Engineer: The target is an 8-oxo-dGTP diphosphatase from the Terrabacteria group: MTEENYAPGQVDVVGAVILANGRVLAARRGASMSLAGYWEFPGGKIELDEDPQAALRREVLEELGCEIEVGPRIETTRHEYSFGTVMFTSFWATIDDGEPIASEHSELRWCTPNELSDLRWAPADLPTVERVRTLLETNST

The starting binder is a nanobody: QVQLVESGGGLVQVGGSLRLSCVVSGSVSNLPQVGWYRQAPGKRREMVADILAEEWTKYAGSVKGRFTISRDNAKKTSYLQMNNVKPEDTGVYYCRLYYLGEYWGQGTQVTVSS

Folding the sequences together gives this model.
């Protein structure tokens, strides 16, 4: 058990920045979810004793029906909501098999780096959004 | 319009080295995501090496430790350094750019002779 997993009132969440054809996948939270209508990178909570990459593969398979290869960590963001602290860790990912199909999200959208700023992102995801925009920008004029 | 032009292919002896280049032209100022693929006669096009993001480079198992992908954003060029080549490395090598879809070059032939 690591020191990071010992903090009471904290939830460790992973999210996948799924790359395909110069775009990244954004998912819109459904009406029955907290922050309904906000956009997020797909993912979810890390279960007890679960490796973060394994958690991410599991969550993406459950939510989108596809298998991913998990790449390097992008960002870890600590965000305090009224109900507690979220530790959001984002990872690069690519699709190994399948095609994303929403099962829990109300909408999926493949976005170019420039289009990411057009969406209303969950607050915990914003630092990842900004880093991804910077890292994937192909035009600098 | 975005265009990709490969060069550097040719005949190389087993155990030798070859460097492939891919120059990207058009309205692209840097190359955050680039790749190299190859196709031998009668086989599917397969990934050889990809730069997918900063510090995320992938290699096919058959080339790991022998090939190195790199890029020079100032020159809008990606490179594939091929060392200790083997007969199974023979094929047409294609560069790939991940920008608003998929862009491919026309390919450059690499032939490994004994």
């Amino acid at each position: 058990m690591t020191e990071e997993n010992y903090a009471p009132g904290q939830v460790d969440v992973v999210g996948a920045v799924i790359l395909a054809n110069g775009r990244v996948l954004a998912a819109r939270r459904g009406a029955s979810m907290s922050l309904a209508g906000y956009w997020e990178f797909p993912g979810g909570k890390i279960e007890l004793d679960e490796d973060p990459q394994a958690a991410l593969r599991r969550e993406v398979l459950e939510e989108l029906g596809c298998e991913i290869e998990v790449g390097p960590r992008i960002e870890t963001t600590r965000h305090e909501y009224s109900f507690g602290t979220v530790m959001f860790t984002s990872f690069w990912a690519t699709i190994d098999d399948g095609e994303p199909i929403a099962s829990e999200h109300s909408e999926l959208r493949w976005c170019t780096p420039n289009e990411l700023s057009d969406l209303r992102w969950a607050p915990a995801d914003l630092p990842t959004v900004e880093r991804v925009r910077t890292l994937l920008e192909t035009n600098s004029t | 319009q975005v265009q990709l032009v490969e060069s550097g292919g040719g005949l190389v002896q087993v155990g030798g080295s070859l460097r492939l280049s891919c120059v990207v032209s058009g309205s692209v100022s840097n190359l955050p995501q680039v790749g190299w693929y190859r196709q031998a006669p009668g086989k599917r096009r397969e990934m050889v090496a990809d730069i997918l993001a900063e510090e995320w480079t992938k290699y096919a198992g058959s080339v790991k430790g022998r090939f190195t992908i790199s890029r020079d954003n100032a020159k809008k060029t990606s490179y594939l350094q091929m060392n200790n080549v083997k007969p199974e490395d023979t094929g047409v090598y294609y560069c790939r750019l991940y920008y608003l879809g998929e862009y491919w070059g026309q390919g450059t032939q690499v032939t490994v002779s004994s």

With each chain numbered sequentially, how does it sit?

Analyst: Binder CDR1 runs along the target's C-terminal tail, where S29 and N30 form backbone hydrogen bonds with target T138. In CDR2, W56 lies across the target's strands and K58 forms a salt bridge with target E69. CDR3 reaches target T112, T138 and N139. Every structure and outcome here is computed, with effects judged from a predicted interface and nothing measured in a lab.

Engineer: The reference is the best design so far, initially this one. Binder L100 in CDR3 rests against target T112. Is L100W an improvement?

Analyst: No, it's a predicted step backward. The tryptophan meets target N114 instead, and binder S29 loses its hydrogen bond to the backbone of target S140. The larger ring may not fit where leucine sits.

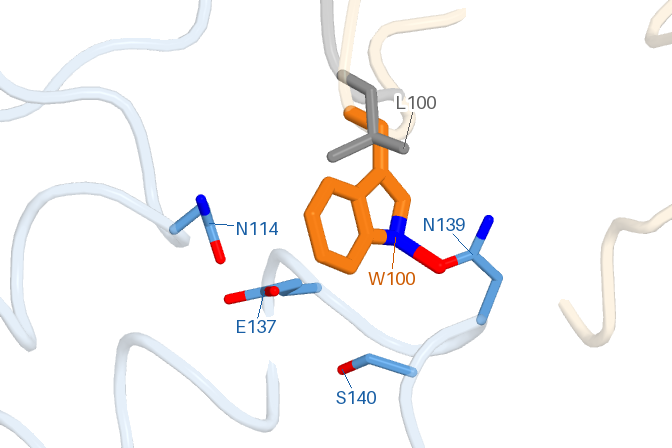
L100W near target N114 and N139, with the old binder overlaid on the new pose, the old side chain gray, the new one orange and target residues blue. Dashes in these pictures mark polar contacts in a single prediction; the description keeps to bonds found in a majority of the models.

Engineer: Binder S29 in CDR1 hydrogen-bonds with target T138 and S140. What is the expected outcome of S29N?

Analyst: Likely comparable to the reference, so serine stays. Asparagine gives up those bonds and leans against target N139. The contacts don't explain why that costs so little.

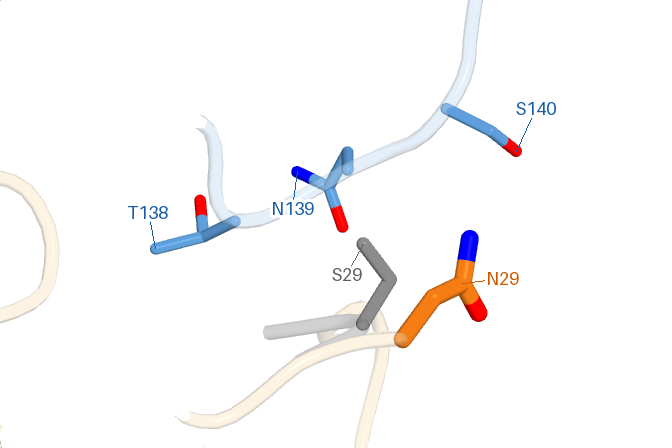
S29N beside target T138, N139 and S140.

Engineer: Binder Y99 in CDR3 touches target T138 and hydrogen-bonds to N139. Is Y99V enhancing, neutral or detrimental?

Analyst: Enhancing, by prediction, and it joins the reference. Valine keeps the T138 contact without the N139 bond, while binder E54 gains a hydrogen bond to target W92. A compact side chain may let the binder settle more comfortably against the tail.

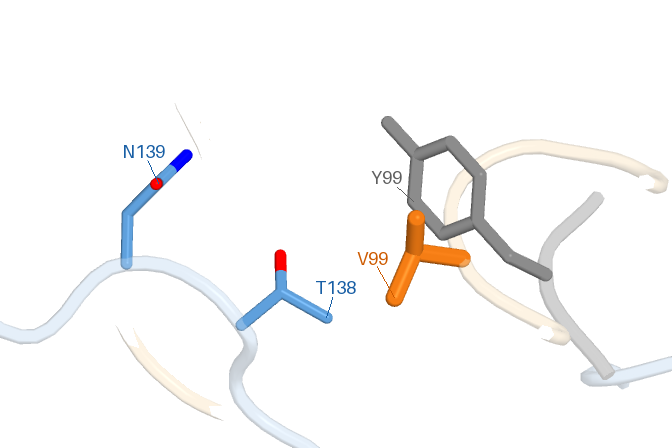
Y99V with target T138 and N139.

Engineer: Binder P32 in CDR1 nestles against target L136 and T138. Does P32I improve on the reference?

Analyst: No, the prediction is a large step backward. Isoleucine touches target L135 and L136 but leaves T138, and binder N30 loses its backbone bond to T138. Proline's ring restricts the backbone, which probably keeps CDR1 aligned with the tail.

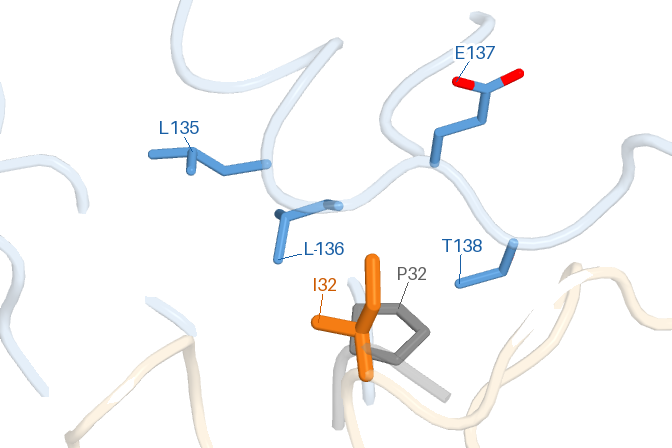
P32I alongside target L135, L136 and T138.

Engineer: Binder K58 in CDR2 has its salt bridge to target E69 and now a hydrogen bond to T94. What should we expect from K58Y?

Analyst: Binding is likely severely impaired. The variant has no reliable pose, so its contacts can't be read. Tyrosine removes the positive charge facing E69, a plausible cause, though its bulk could also matter.

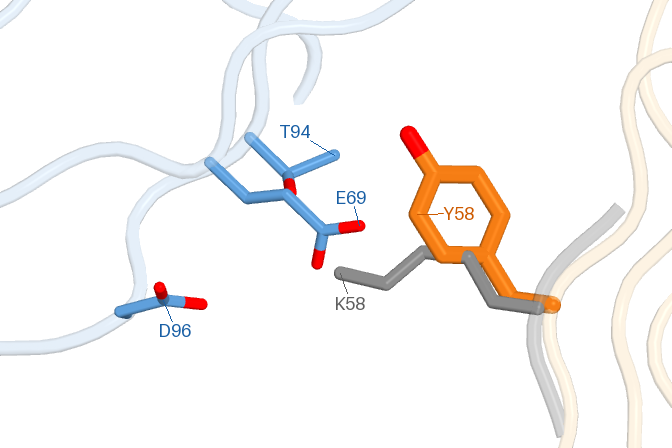
K58Y overlaid on the earlier design's pose, near target E69, T94 and D96.

Engineer: Binder W56 in CDR2 covers target E69, G71, P72, W92, A93 and T94. How would you classify W56F?

Analyst: Detrimental in the model. Phenylalanine keeps most of that patch, trading target E69 for L19, and binder Y98 picks up target G22. But binder E54 loses its bonds to target W92 and R131, and binder S29 its backbone pairing with T138. The smaller ring seems to seat the binder differently.

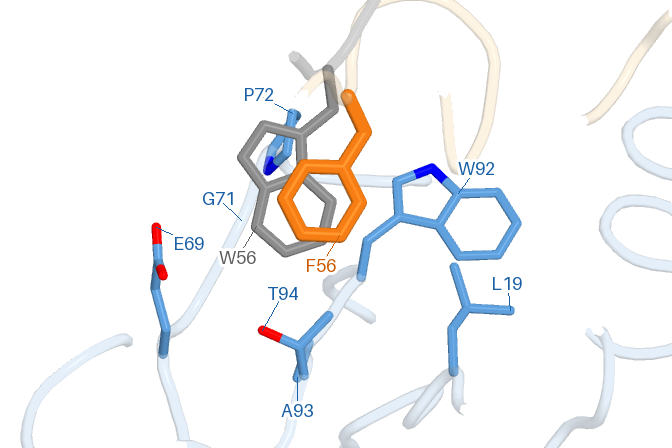
W56F over target G71, P72, W92 and T94.

Engineer: Binder Y98 in CDR3 lies against target N21. Is Y98T any better?

Analyst: No, it's predicted to be much worse. Threonine still reaches N21, yet binder S29 and N30 both lose their backbone bonds to target T138. The aromatic ring may support the arrangement of the binder's loops, something a small polar side chain would do poorly.

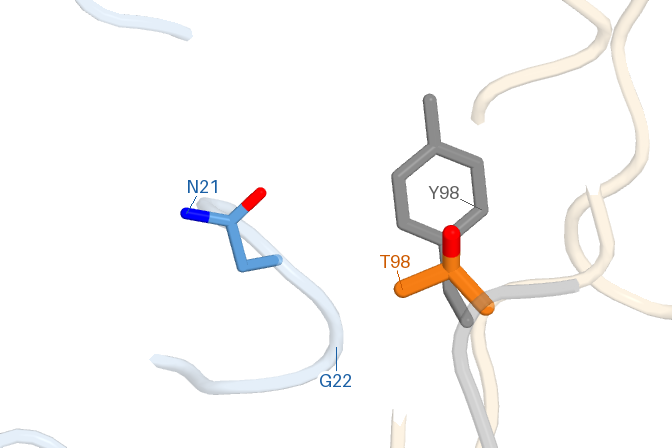
Y98T next to target N21 and G22.

Engineer: Binder A53 in CDR2 touches target W92. What is the outlook for A53P?

Analyst: Likely improved, so the reference becomes Y99V+A53P. Proline keeps W92 and adds target L19, which binder Q33 and L52 now touch too, and the backbone of binder S27 bonds to target N139. In exchange, Q33 leaves target L136, and binder E54 loses its W92 bond and L135 contact. Proline probably stiffens CDR2 while filling a hydrophobic space.

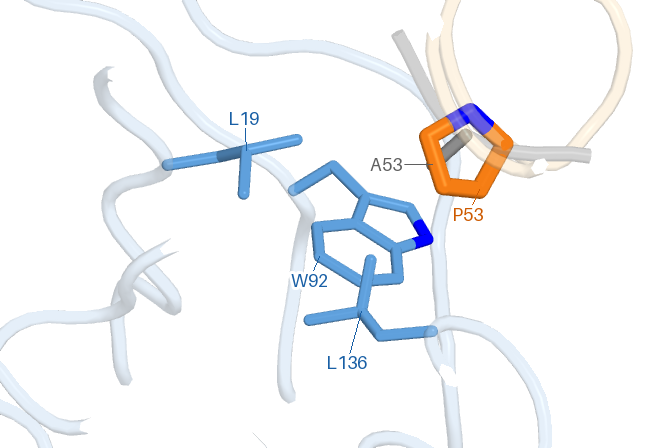
A53P with target L19, W92 and L136.

Engineer: Take that contact between binder L52 in CDR2 and target L19. Which way does L52E move affinity?

Analyst: It's predicted to be strongly detrimental, and no dependable pose emerges. The likely problem is losing a hydrophobic partner for L19, perhaps compounded by burying a charge there.

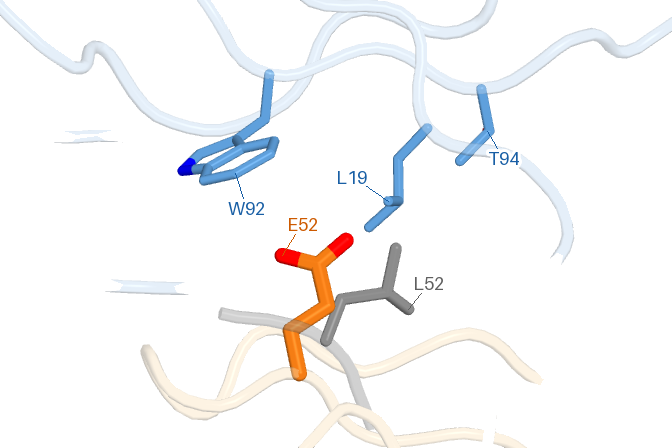
L52E overlaid on the earlier design's pose, near target L19, W92 and T94.

Engineer: Binder P53 now sits against target L19 and W92. Is P53V an improvement?

Analyst: No, a predicted step backward. Valine keeps W92 but swaps L19 for target L136. Binder Q33 and E54 regain target L136 and L135, respectively, while CDR1 loses hydrogen bonds to target T138, N139 and S140. Since proline outranks both alanine and valine, its ring shape and rigidity probably matter more than hydrophobicity alone.

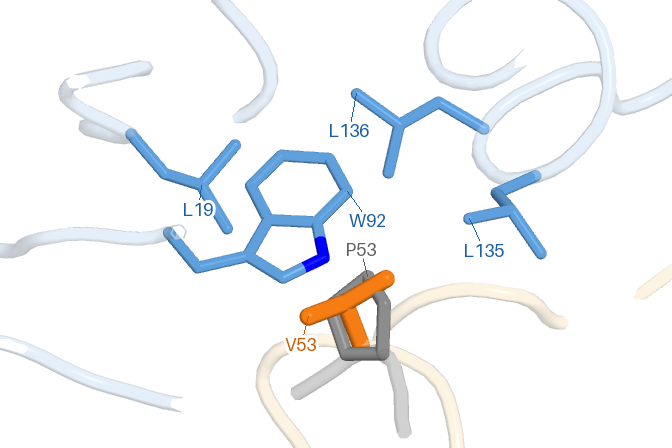
P53V among target L19, W92, L135 and L136.

Engineer: In this reference, binder K58 pairs with target E69 and both touches and hydrogen-bonds to T94. What is expected of K58Y here?

Analyst: Likely far weaker than the reference, again without a trustworthy pose. Proline at binder position 53 doesn't rescue it, which supports the idea that this site wants lysine's charge and reach.

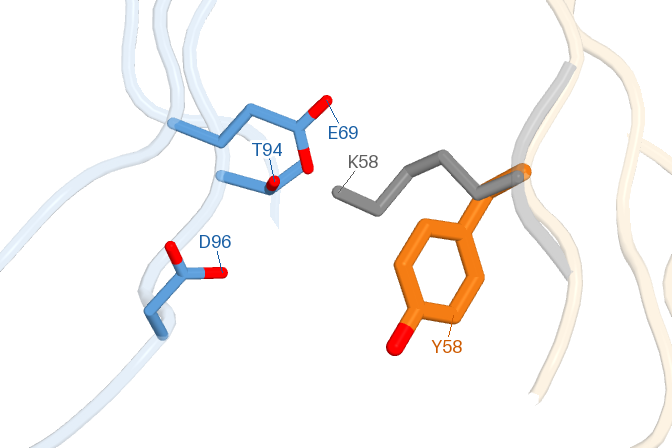
K58Y overlaid on the pose of the design it comes from, beside target E69, T94 and D96.

Engineer: Back to binder L52, which contacts target L19. How do you class L52A?

Analyst: Strongly detrimental in the prediction, with no convincing placement on the target. Alanine brings no charge, so charge alone can't explain both results at this position. The common factor appears to be the loss of leucine's hydrophobic bulk.

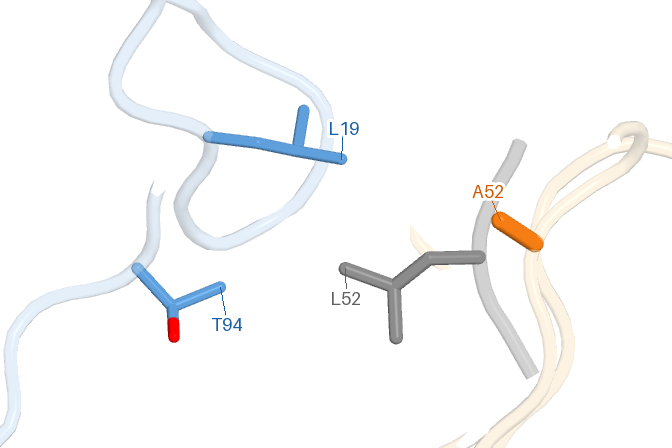
L52A overlaid on the earlier design's pose, near target L19 and T94.

Engineer: Binder Q33 in CDR1 also touches target L19. Does Q33M beat the reference?

Analyst: No, it's predicted to be on par, and glutamine stays. Methionine reaches target L19, G22 and L136, and binder L100 picks up target T138, but binder L52 loses L19. The gains and the loss may simply cancel.

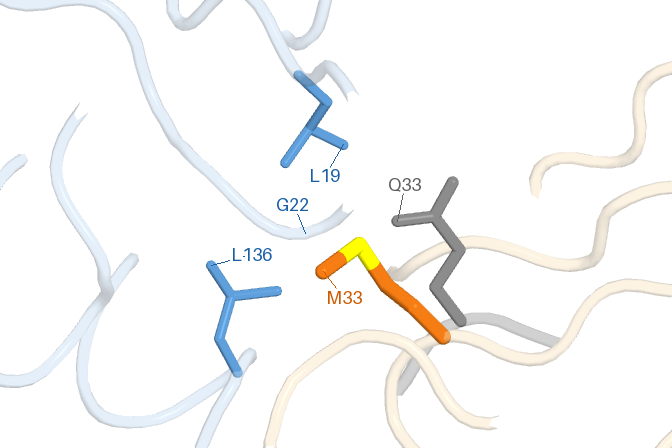
Q33M with target L19, G22 and L136.

Engineer: Binder R96 in CDR3 hydrogen-bonds to target N21. What is the expected result of R96Y?

Analyst: Likely impaired. Tyrosine finds no consistent contact with the target. Binder Q33 gains a bond to the backbone of target G22, while binder S27 loses its bond to N139. A stiff, neutral ring may be a poor substitute for a flexible, charged chain here.

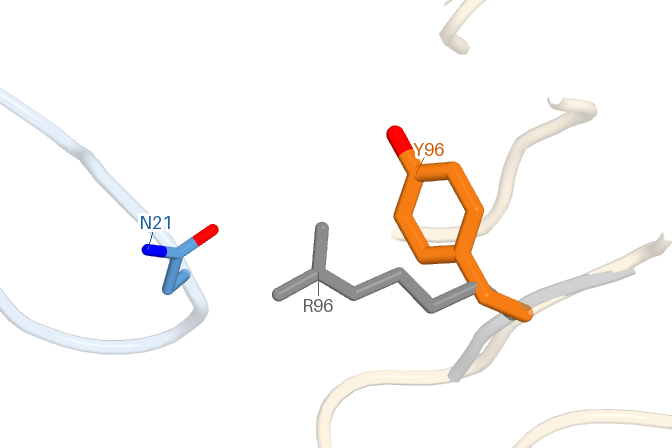
R96Y near target N21.

Engineer: Binder P32 still lies against target L136 and T138. Where does P32F fall?

Analyst: It's modelled as detrimental. Phenylalanine touches target G22 and L136 but not T138, and CDR1 loses hydrogen bonds to target T138, N139 and S140. Like isoleucine, it breaks the backbone pairing of binder N30, again suggesting that proline shapes this loop.

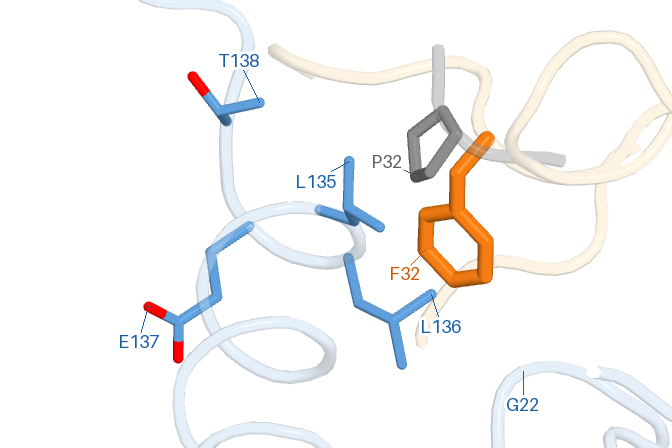
P32F among target G22, L136 and T138.

Engineer: Return to binder R96 and its bond to target N21. Is R96K an improvement?

Analyst: No, the prediction puts it on par, so arginine remains. Lysine only grazes N21. Binder N30 trades its T138 contacts for a bond to the backbone of target E137, and binder S29 loses its bond to the backbone of S140. Taken with tyrosine, this suggests that a long, positive side chain matters more than the N21 bond itself.

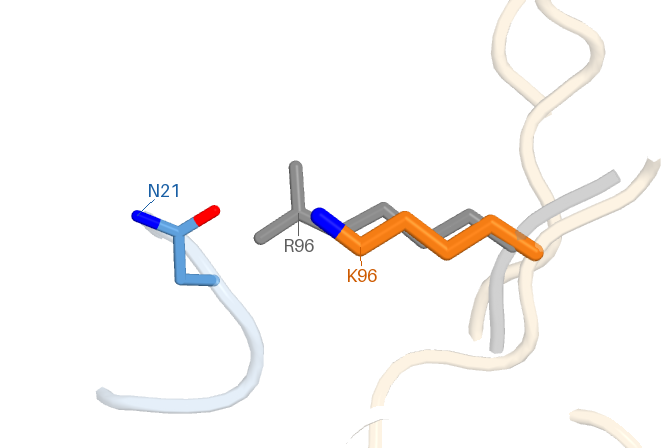
R96K near target N21.

Engineer: Binder E54 in CDR2 touches target P72 and forms a salt bridge with R131. What do you expect from E54M?

Analyst: Likely improved, and it's carried forward. Methionine gives up the salt bridge, keeps P72 and adds target L135, while binder L100 contacts target T112. An exposed salt bridge often contributes little because water competes for both charges, so a flexible nonpolar chain between P72 and L135 plausibly does more.

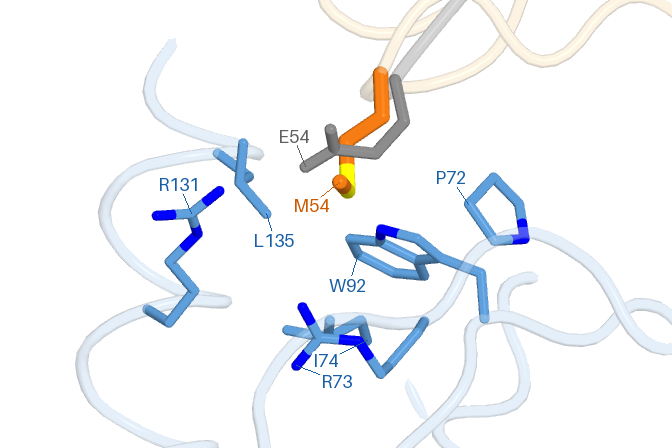
E54M among target P72, W92, R131 and L135.

Engineer: Which design comes out best overall?

Analyst: The one with Y99V+A53P+E54M. It has a confidently modelled interface and is predicted to bind far better than the start: QVQLVESGGGLVQVGGSLRLSCVVSGSVSNLPQVGWYRQAPGKRREMVADILPMEWTKYAGSVKGRFTISRDNAKKTSYLQMNNVKPEDTGVYYCRLYVLGEYWGQGTQVTVSS

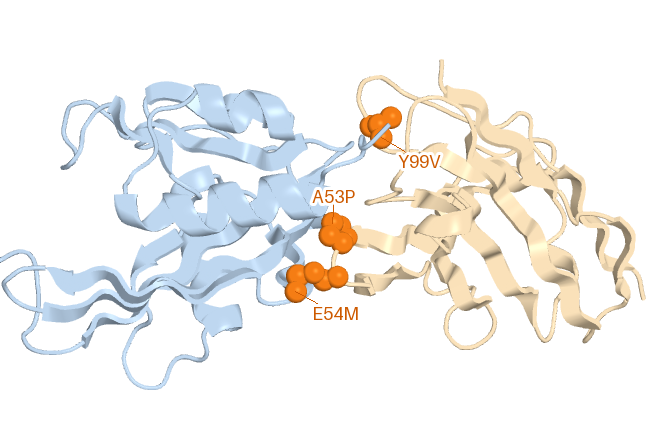
The final complex, with the target pale blue, the binder pale orange and the side chains that differ from the start as orange spheres.

Engineer: So what does this target want from a binder?

Analyst: The predictions favor a closely fitted, hydrophobic CDR2: leucine at 52 against target L19, proline at 53 against L19 and W92, methionine at 54 against P72 and L135, and tryptophan at 56 across the strands. Beside them, lysine at 58 pairs with target E69 and T94.

Along the target's tail, they favor proline at binder position 32, which appears to align CDR1 with T138, and a compact valine at 99. Near target N21, they favor tyrosine at 98 and arginine or lysine at 96. Binder positions 29 and 33 tolerate the substitutions tried.

They argue against shrinking binder L52, W56 or Y98, putting a charge at 52, replacing either proline, or placing large aromatic rings at 58, 96 or 100. Individual polar bonds can be expendable, and extra contacts alone don't raise predicted affinity.